# An antibody Fv against the adapter protein ClpS

The target is the ATP-dependent Clp protease adapter protein ClpS from unclassified Candidatus Pelagibacter.

Target sequence: MNNLLKLPKNIRKKKINAPKKIALYLLNDDFTSMDFVVKILIMYFNKHNHEAEKLMIKVHTYGKALCGIYSLDIGITKRNAVNKYSRDNSYPLKCISKKI

Starting Fv, with each chain numbered sequentially: VH: EVQLVESGGGLVKPGGSLRLSCAASGYSSSNSAIHWVRQAPGKGLEWIGYIHTDSGFPHYNEKFKTRFTISVDKAKNSAYLQMNSLRAEDTAVYYCTRAEYGKRAFDYWGQGTLVTVSS VL: DIQMTQSPSSLSASVGDRVTITCRASEDIYDGLAWYQQKPGKVPKLLIYDASKLQTGVPSRFSGTGSGTDYTLTISSLQPEDVATYFCQQYLMYPRTFGQGTKLEIK

Every structure and every effect on binding described here is a computed prediction, and none is a measurement.

## Light position 30 and the target's terminal strand

The first candidate, heavy S29D + light Y30K, is a far poorer predicted binder than the starting design. Light Y30, in CDR-L1, lies across target I96 and K98, whereas the lysine keeps only I96. Heavy position 29, in CDR-H1, goes from no steady contact to grazing target F31. Heavy N31 also loses target F31, and light L92 loses target L27. A positive charge beside target K98 is a plausible liability, though either substitution could contribute.

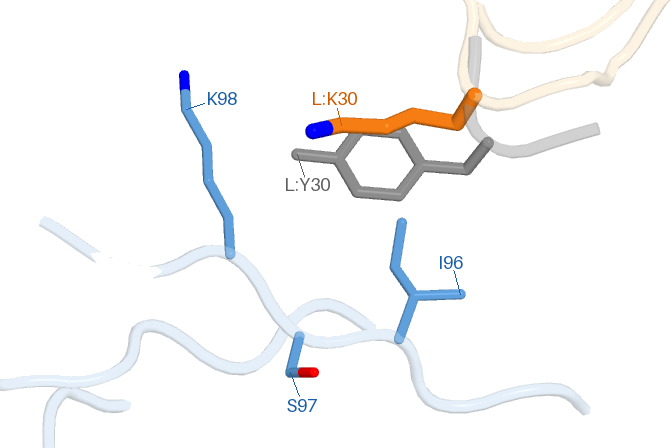
Light Y30K, with the old side chain in gray, the new one in orange, and target I96, S97 and K98 in blue. The close-ups each come from a single predicted structure, whose polar contacts are dashed; the text goes by what most predictions agree on, which may be fewer bonds.

Light Y30W + light L92F is computed to be unfavorable against the starting design. The tryptophan keeps target I96 and K98 and adds S97, while the phenylalanine in CDR-L3 keeps target L27 and K64 and adds I96. The contacts do not explain the decline: these larger side chains touch more of the target to no benefit.

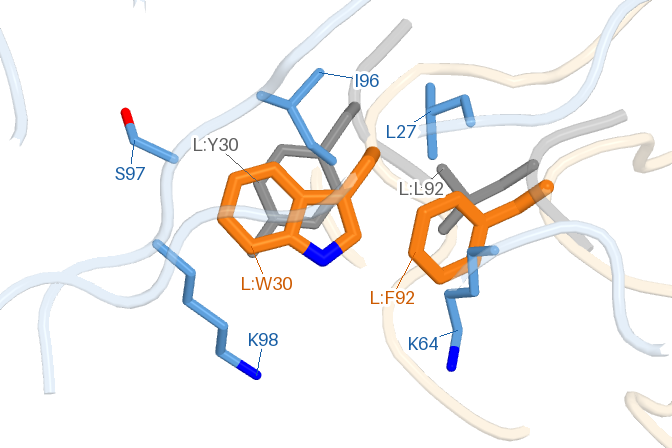
Light L92F and light Y30W with target L27, K64, I96, S97 and K98.

Heavy N31E + heavy E100P + light Y30D gives a much poorer predicted binder. In the starting design, heavy N31 rests against target F31, heavy E100 only brushes it, and light Y30 covers target I96 and K98. The candidate cannot be placed reliably, so its contacts are unknown. Carboxylates beside nonpolar side chains may be costly, as may a proline that constrains CDR-H3.

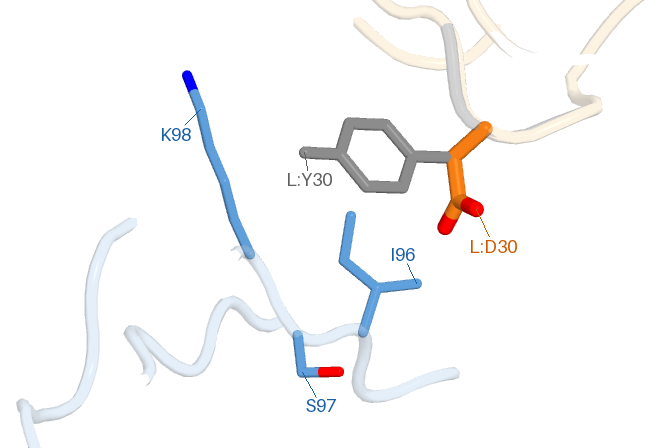
Light Y30D, laid onto the earlier design's pose, near target I96, S97 and K98.

## The heavy-chain loops around target D30 and F31

Heavy N31Y + heavy Y101N + light Y30T is computed to be about neutral, and the starting design is retained. The new tyrosine meets target F31, as heavy N31 does. Heavy Y101, in CDR-H3, lies against target F31 and P92 and hydrogen-bonds to the S90 backbone, but its replacement merely skims F31. Light T30 holds target I96 without reaching K98.

Elsewhere, heavy A99 gains target F31, heavy H59 trades its bond to the target T61 backbone for contact with H60, and light Y94 stops leaning on target N28. Gains may offset losses here, so the substitutions need not each be neutral.

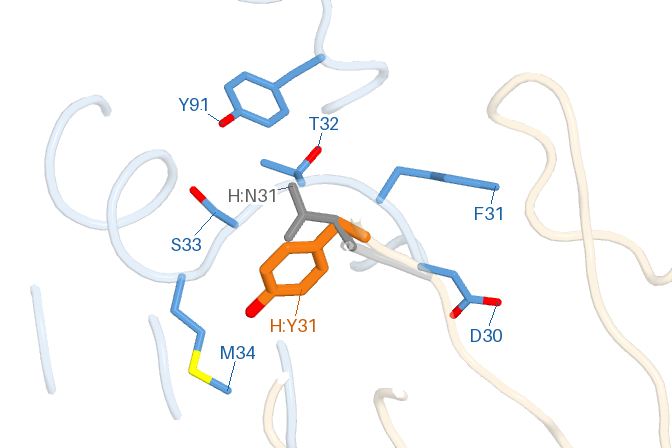
Heavy N31Y with target D30 through M34 and Y91.

With heavy A33K + heavy Y101N, the Fv is a far poorer predicted binder than at the start. Heavy A33 originally sits against target D30, and heavy Y101 against target F31 and P92, but no dependable arrangement emerges for their replacements. Since heavy Y101N is tolerated in the previous combination, suspicion falls on the lysine. Its charge complements an aspartate, yet it may not fit where a methyl group does.

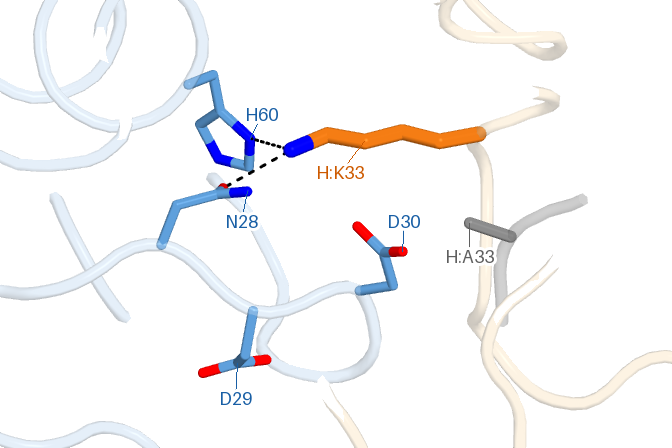
Heavy A33K near target N28, D29, D30 and H60.

Heavy R98W + heavy Y101N + heavy R104Y is computed to be strongly unfavorable. In the starting design, heavy R98 has no steady target contact, while heavy R104 touches target D29 and lies near the like charge of target K94. Removing that repulsion might seem helpful, but the candidate's position on the target becomes uncertain. These changes, including the loss of the ring at heavy 101, may together reshape CDR-H3.

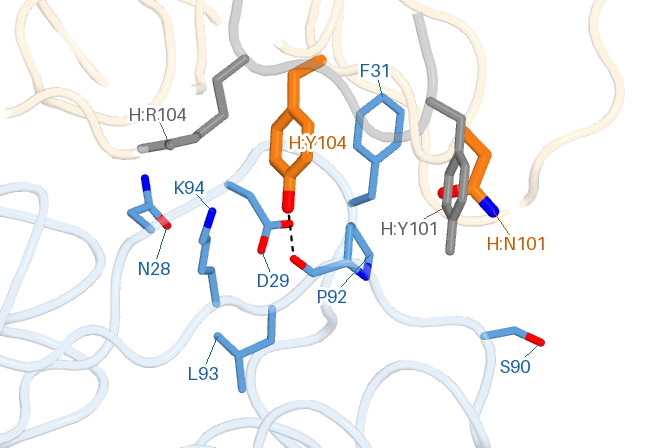
Heavy R104Y and heavy Y101N with target residues including D29, F31, S90, P92 and K94.

The pair heavy Y50F + heavy K103I makes a poorer predicted binder than the starting design. Heavy Y50, in CDR-H2, hydrogen-bonds to target N28; phenylalanine lacks the hydroxyl and only grazes target N28 and H60. Heavy position 103 gives up a marginal touch on target F31. Although heavy Y101 gains contact and a backbone hydrogen bond with target Y91, the missing hydroxyl plausibly matters more.

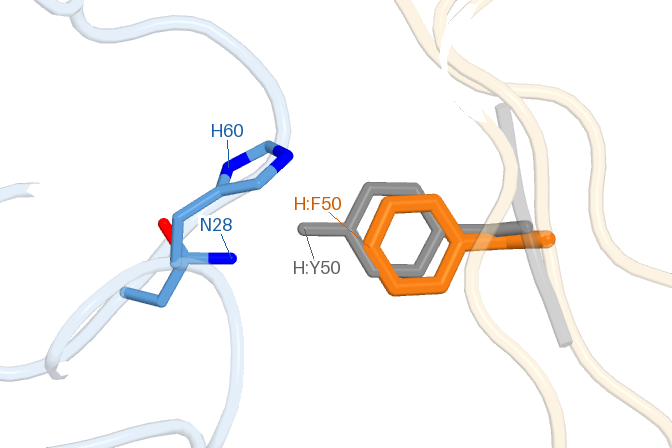
Heavy Y50F beside target N28 and H60.

Heavy A33T + heavy F57W is computed to be highly unfavorable. The original alanine abuts target D30 and the phenylalanine, in CDR-H2, rests on target M34 and H60, whereas the candidate yields no trustworthy complex. Both replacements are larger, which suggests crowding. Heavy position 33 is again enlarged in a candidate that fares badly, although again not alone.

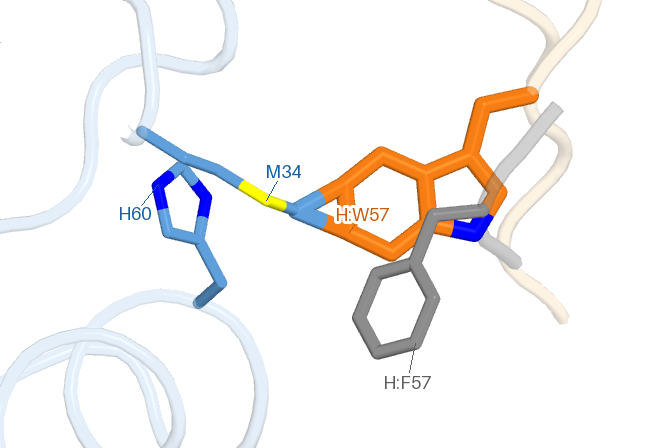
Heavy F57W beside target M34 and H60.

## CDR-L1 and the target's strands

Light Y30K on its own is a poorer predicted binder than the starting design. The ring's contact with target I96 and K98 gives way to faint touches along I96, S97 and K98. Lost nonpolar contact and repulsion from target K98 are both reasonable explanations. The decline is smaller than with heavy S29D included, implying that the aspartate adds a cost in that pair.

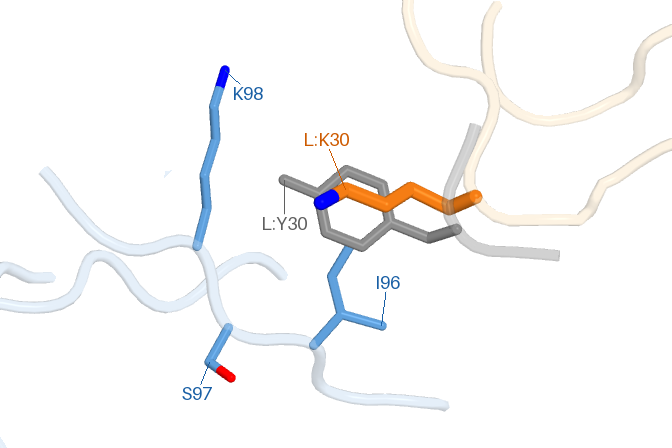
Light Y30K alongside target I96, S97 and K98.

Light Y30H is computed to make little difference and is not carried forward. Histidine lies against target I96 and K98 just as tyrosine does. A smaller flat ring apparently serves this surface, and the tyrosine hydroxyl seems dispensable.

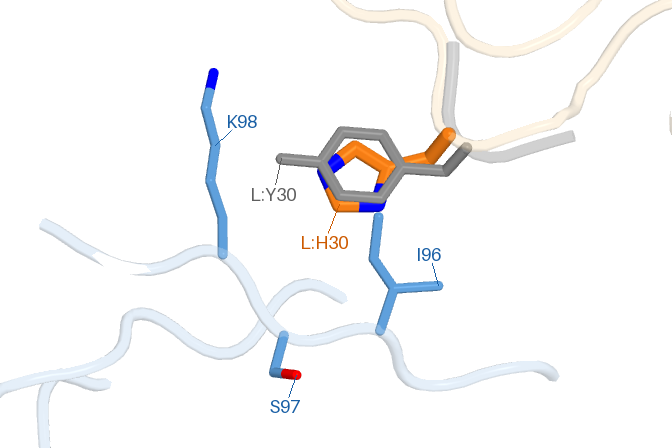
Light Y30H alongside target I96, S97 and K98.

## Position 32 of each chain and the neighboring loops

Heavy N31Y + heavy S32L + heavy Y101M produces a far poorer predicted binder than the starting design. All the original residues touch target F31, and with them replaced the Fv has no reliable placement. Heavy N31Y and another substitution of heavy Y101 are tolerated in an earlier combination, so the leucine's bulk is a possible cause, but the methionine cannot be excluded.

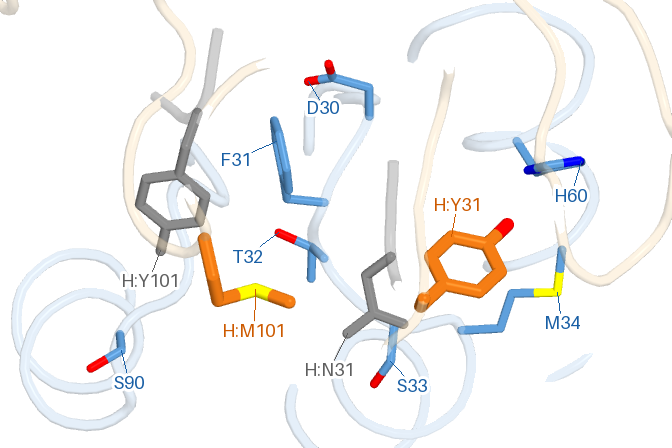
Heavy N31Y and heavy Y101M with target D30 through M34, H60 and S90.

Light G32Q is computed to be favorable, and this candidate becomes the best design so far. The CDR-L1 glycine has no steady target contact, whereas glutamine reaches target L27. Heavy R104 now also meets L27, hydrogen-bonds to the target N28 backbone and is no longer close to target K94, which forms a salt bridge with light D50. Heavy F57 loses target M34.

The gain belongs to this single substitution. The added side chain probably fills unused space and helps nearby charged residues find more suitable partners.

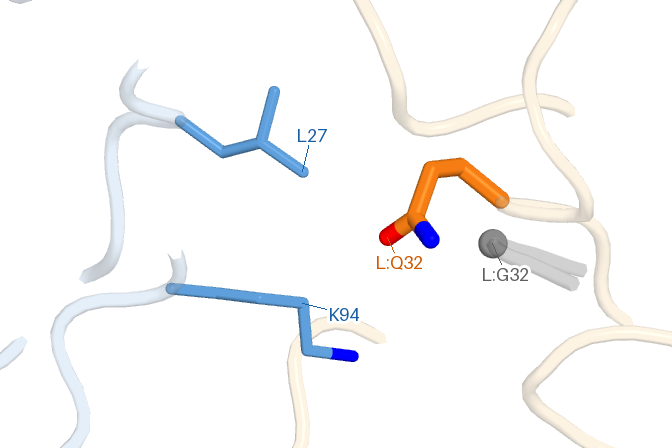
Light G32Q with target L27 and K94.

Added to that design, heavy G102F + light Y30V + light M93W gives a much poorer predicted binder. Heavy position 102, in CDR-H3, goes from brushing target F31 and P92 to lying against R87 and P92. Light W93 keeps the methionine's contact with target K64 and adds Y62, while light V30 keeps target I96 but loses K98. Heavy Y50 gains a hydrogen bond to target H60, and heavy F57 regains target M34. These contacts do not account for so large a decline; losing glycine's backbone freedom is one possibility.

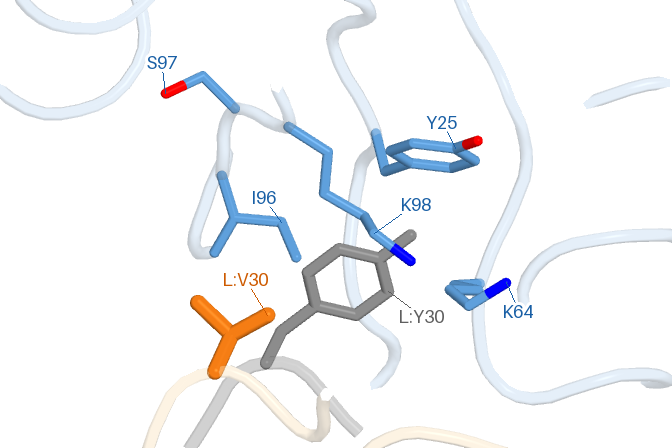
Light Y30V with target Y25, K64, I96, S97 and K98.

Heavy S32G + heavy H52R yields a better predicted binder, and both substitutions join light G32Q in the best design so far. Heavy S32 by now only grazes target D30 and F31, whereas the glycine forms a main-chain hydrogen bond with the D30 backbone. In CDR-H2, heavy H52 touches target D30 and H60; the arginine lies along D30 and F31 and bonds to the backbone of D30 and T32.

Arginine's long reach and hydrogen-bond donors suit the exposed carbonyls of a loop. Backbone recognition is therefore a likely source of the gain, though the share of each substitution is unknown.

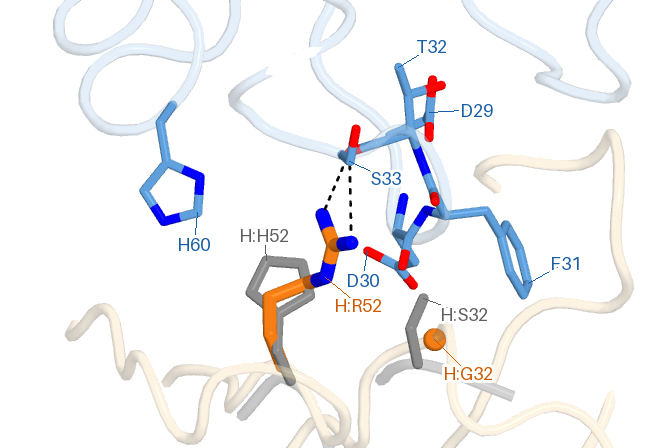
Heavy H52R and heavy S32G with target D29 through S33 and H60.

## Target N28 and the segment from H60 to K64

Heavy D54A + heavy R104S is computed to be roughly neutral, leaving the best design so far unchanged. Heavy position 54, in CDR-H2, has no steady target contact in either form. Heavy R104 touches target L27 and D29 and bonds to the N28 backbone, while serine scarcely reaches D29. A new bond from heavy R52 to the target D29 backbone may compensate. In this setting, arginine at heavy 104 is not essential.

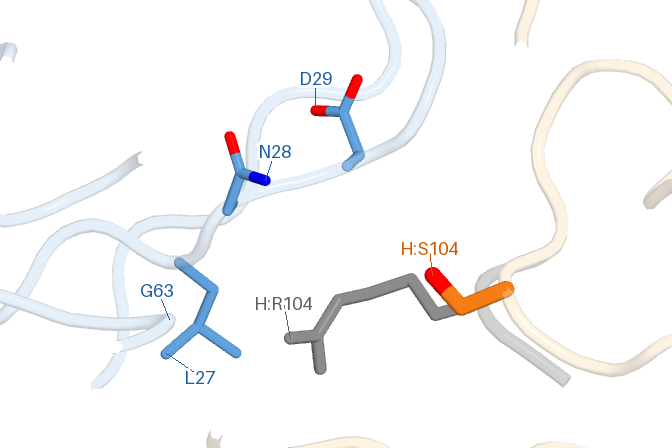
Heavy R104S with target L27, N28, D29 and G63.

Heavy G32N + heavy R104K + light Y94N is a better predicted binder than the best design so far, and all three are carried forward. Heavy N32 preserves the main-chain bond with target D30 and adds a bond to the F31 backbone. Heavy K104 keeps the bond to the target N28 backbone without the arginine's contacts to L27 and D29. In CDR-L3, light N94 gives up the tyrosine's hydrogen bond to target N28 and its contact with N28 and G63. It retains both contact and main-chain pairing with target Y62, and bonds to the backbone of H60 and T61.

Nearby, heavy R52 shifts from target D30 to the D29 backbone and H60, heavy N31 settles against target F31, and heavy H35 stops pressing on target D30. Compact amides seem well matched to the exposed backbone here, but no substitution is isolated.

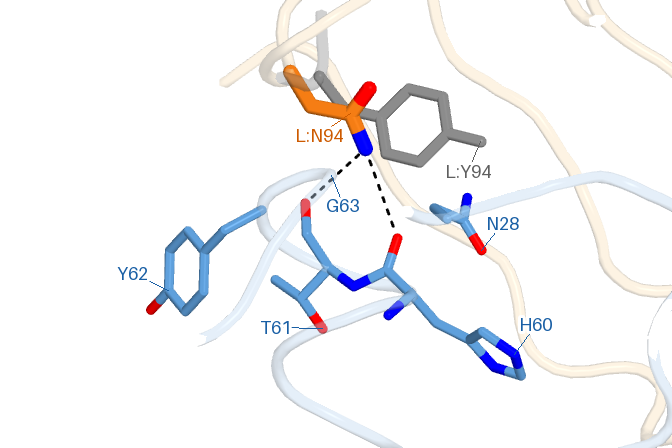
Light Y94N with target N28 and H60 through G63.

On this new background, heavy H59R + heavy A99I + light M93D is computed to be unfavorable. The arginine in CDR-H2 reproduces the histidine's contacts with target H60 and T61, including the hydrogen bond to T61. Heavy A99 rests against target F31, yet the larger isoleucine only skims D30 and F31. Light D93 replaces the methionine's contact with target K64 by a salt bridge, and heavy N32 loses its main-chain bond with target D30. Disturbance of that target loop may outweigh the new charge pair.

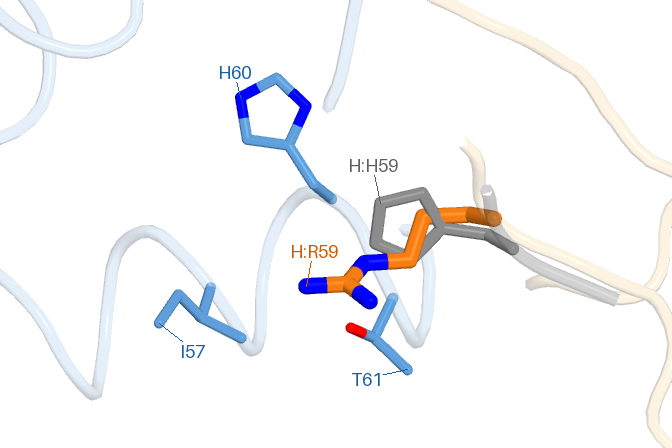
Heavy H59R with target I57, H60 and T61.

Heavy A99T + heavy K104S + light N94F is a far poorer predicted binder than the best design so far. Heavy T99 leaves target F31 and just brushes D30, while heavy S104 loses the bond to target N28 and grazes D30 and P92. Light F94 lies against target N28 and D29 instead of bonding along H60 to Y62.

The Fv shifts as a whole. Heavy H35 and Y50 come against target D30, and heavy F57 against target T61, but heavy N32 loses its bond to target D30, and heavy Y50 and R52 lose their hold on target H60. The new contacts apparently cannot replace the hydrogen bonds that set the orientation.

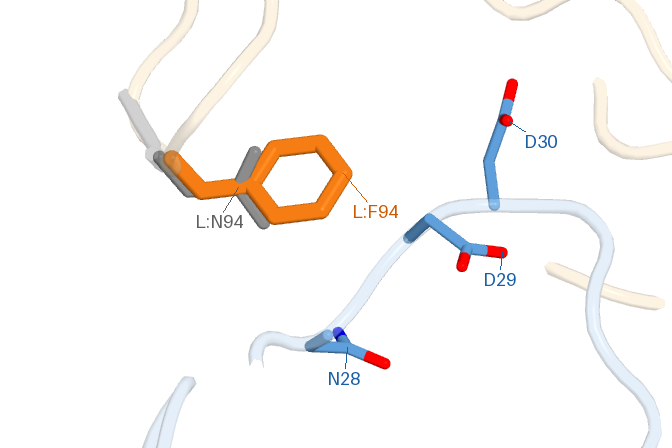
Light N94F, with the old binder laid onto the new pose, near target N28, D29 and D30.

## The interface as a whole

The best design overall carries heavy S32N + heavy H52R + heavy R104K + light G32Q + light Y94N. It is a far better predicted binder than the starting design, and its interface is modelled with confidence.

Final Fv: VH: EVQLVESGGGLVKPGGSLRLSCAASGYSSSNNAIHWVRQAPGKGLEWIGYIRTDSGFPHYNEKFKTRFTISVDKAKNSAYLQMNSLRAEDTAVYYCTRAEYGKKAFDYWGQGTLVTVSS VL: DIQMTQSPSSLSASVGDRVTITCRASEDIYDQLAWYQQKPGKVPKLLIYDASKLQTGVPSRFSGTGSGTDYTLTISSLQPEDVATYFCQQYLMNPRTFGQGTKLEIK

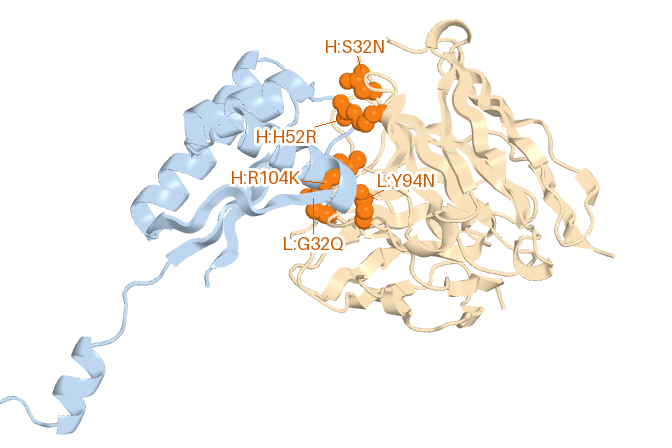
The final complex, with the target in pale blue, the binder in pale orange and the side chains that differ from the start as orange spheres.

The predictions favor polar side chains that hydrogen-bond to the target's backbone from N28 to T32 and from H60 to Y62. Heavy N32, R52 and K104 serve the first stretch, and light N94 and heavy Y50 the second. Heavy H35, Y50 and H59 add bonds to target D30, N28 and T61, respectively. Most of these roles are inferred from contacts and combined substitutions, and heavy 104 tolerates serine in one setting.

Around this network, the predictions favor modest, well-fitted contacts: glutamine at light 32 against target L27, tyrosine or histidine at light 30 over target I96 and K98, and nonpolar light L92 and M93 beside target K64. Heavy N31, A99 and Y101 surround target F31, and the small heavy A33 sits against target D30.

Lysine at light 30 is the clearest thing to avoid. With less certainty, since they occur only in combinations, the predictions also disfavor enlarging heavy A33, A99 or G102, removing the hydroxyl of heavy Y50, and exchanging the amide at light 94 for a nonpolar ring.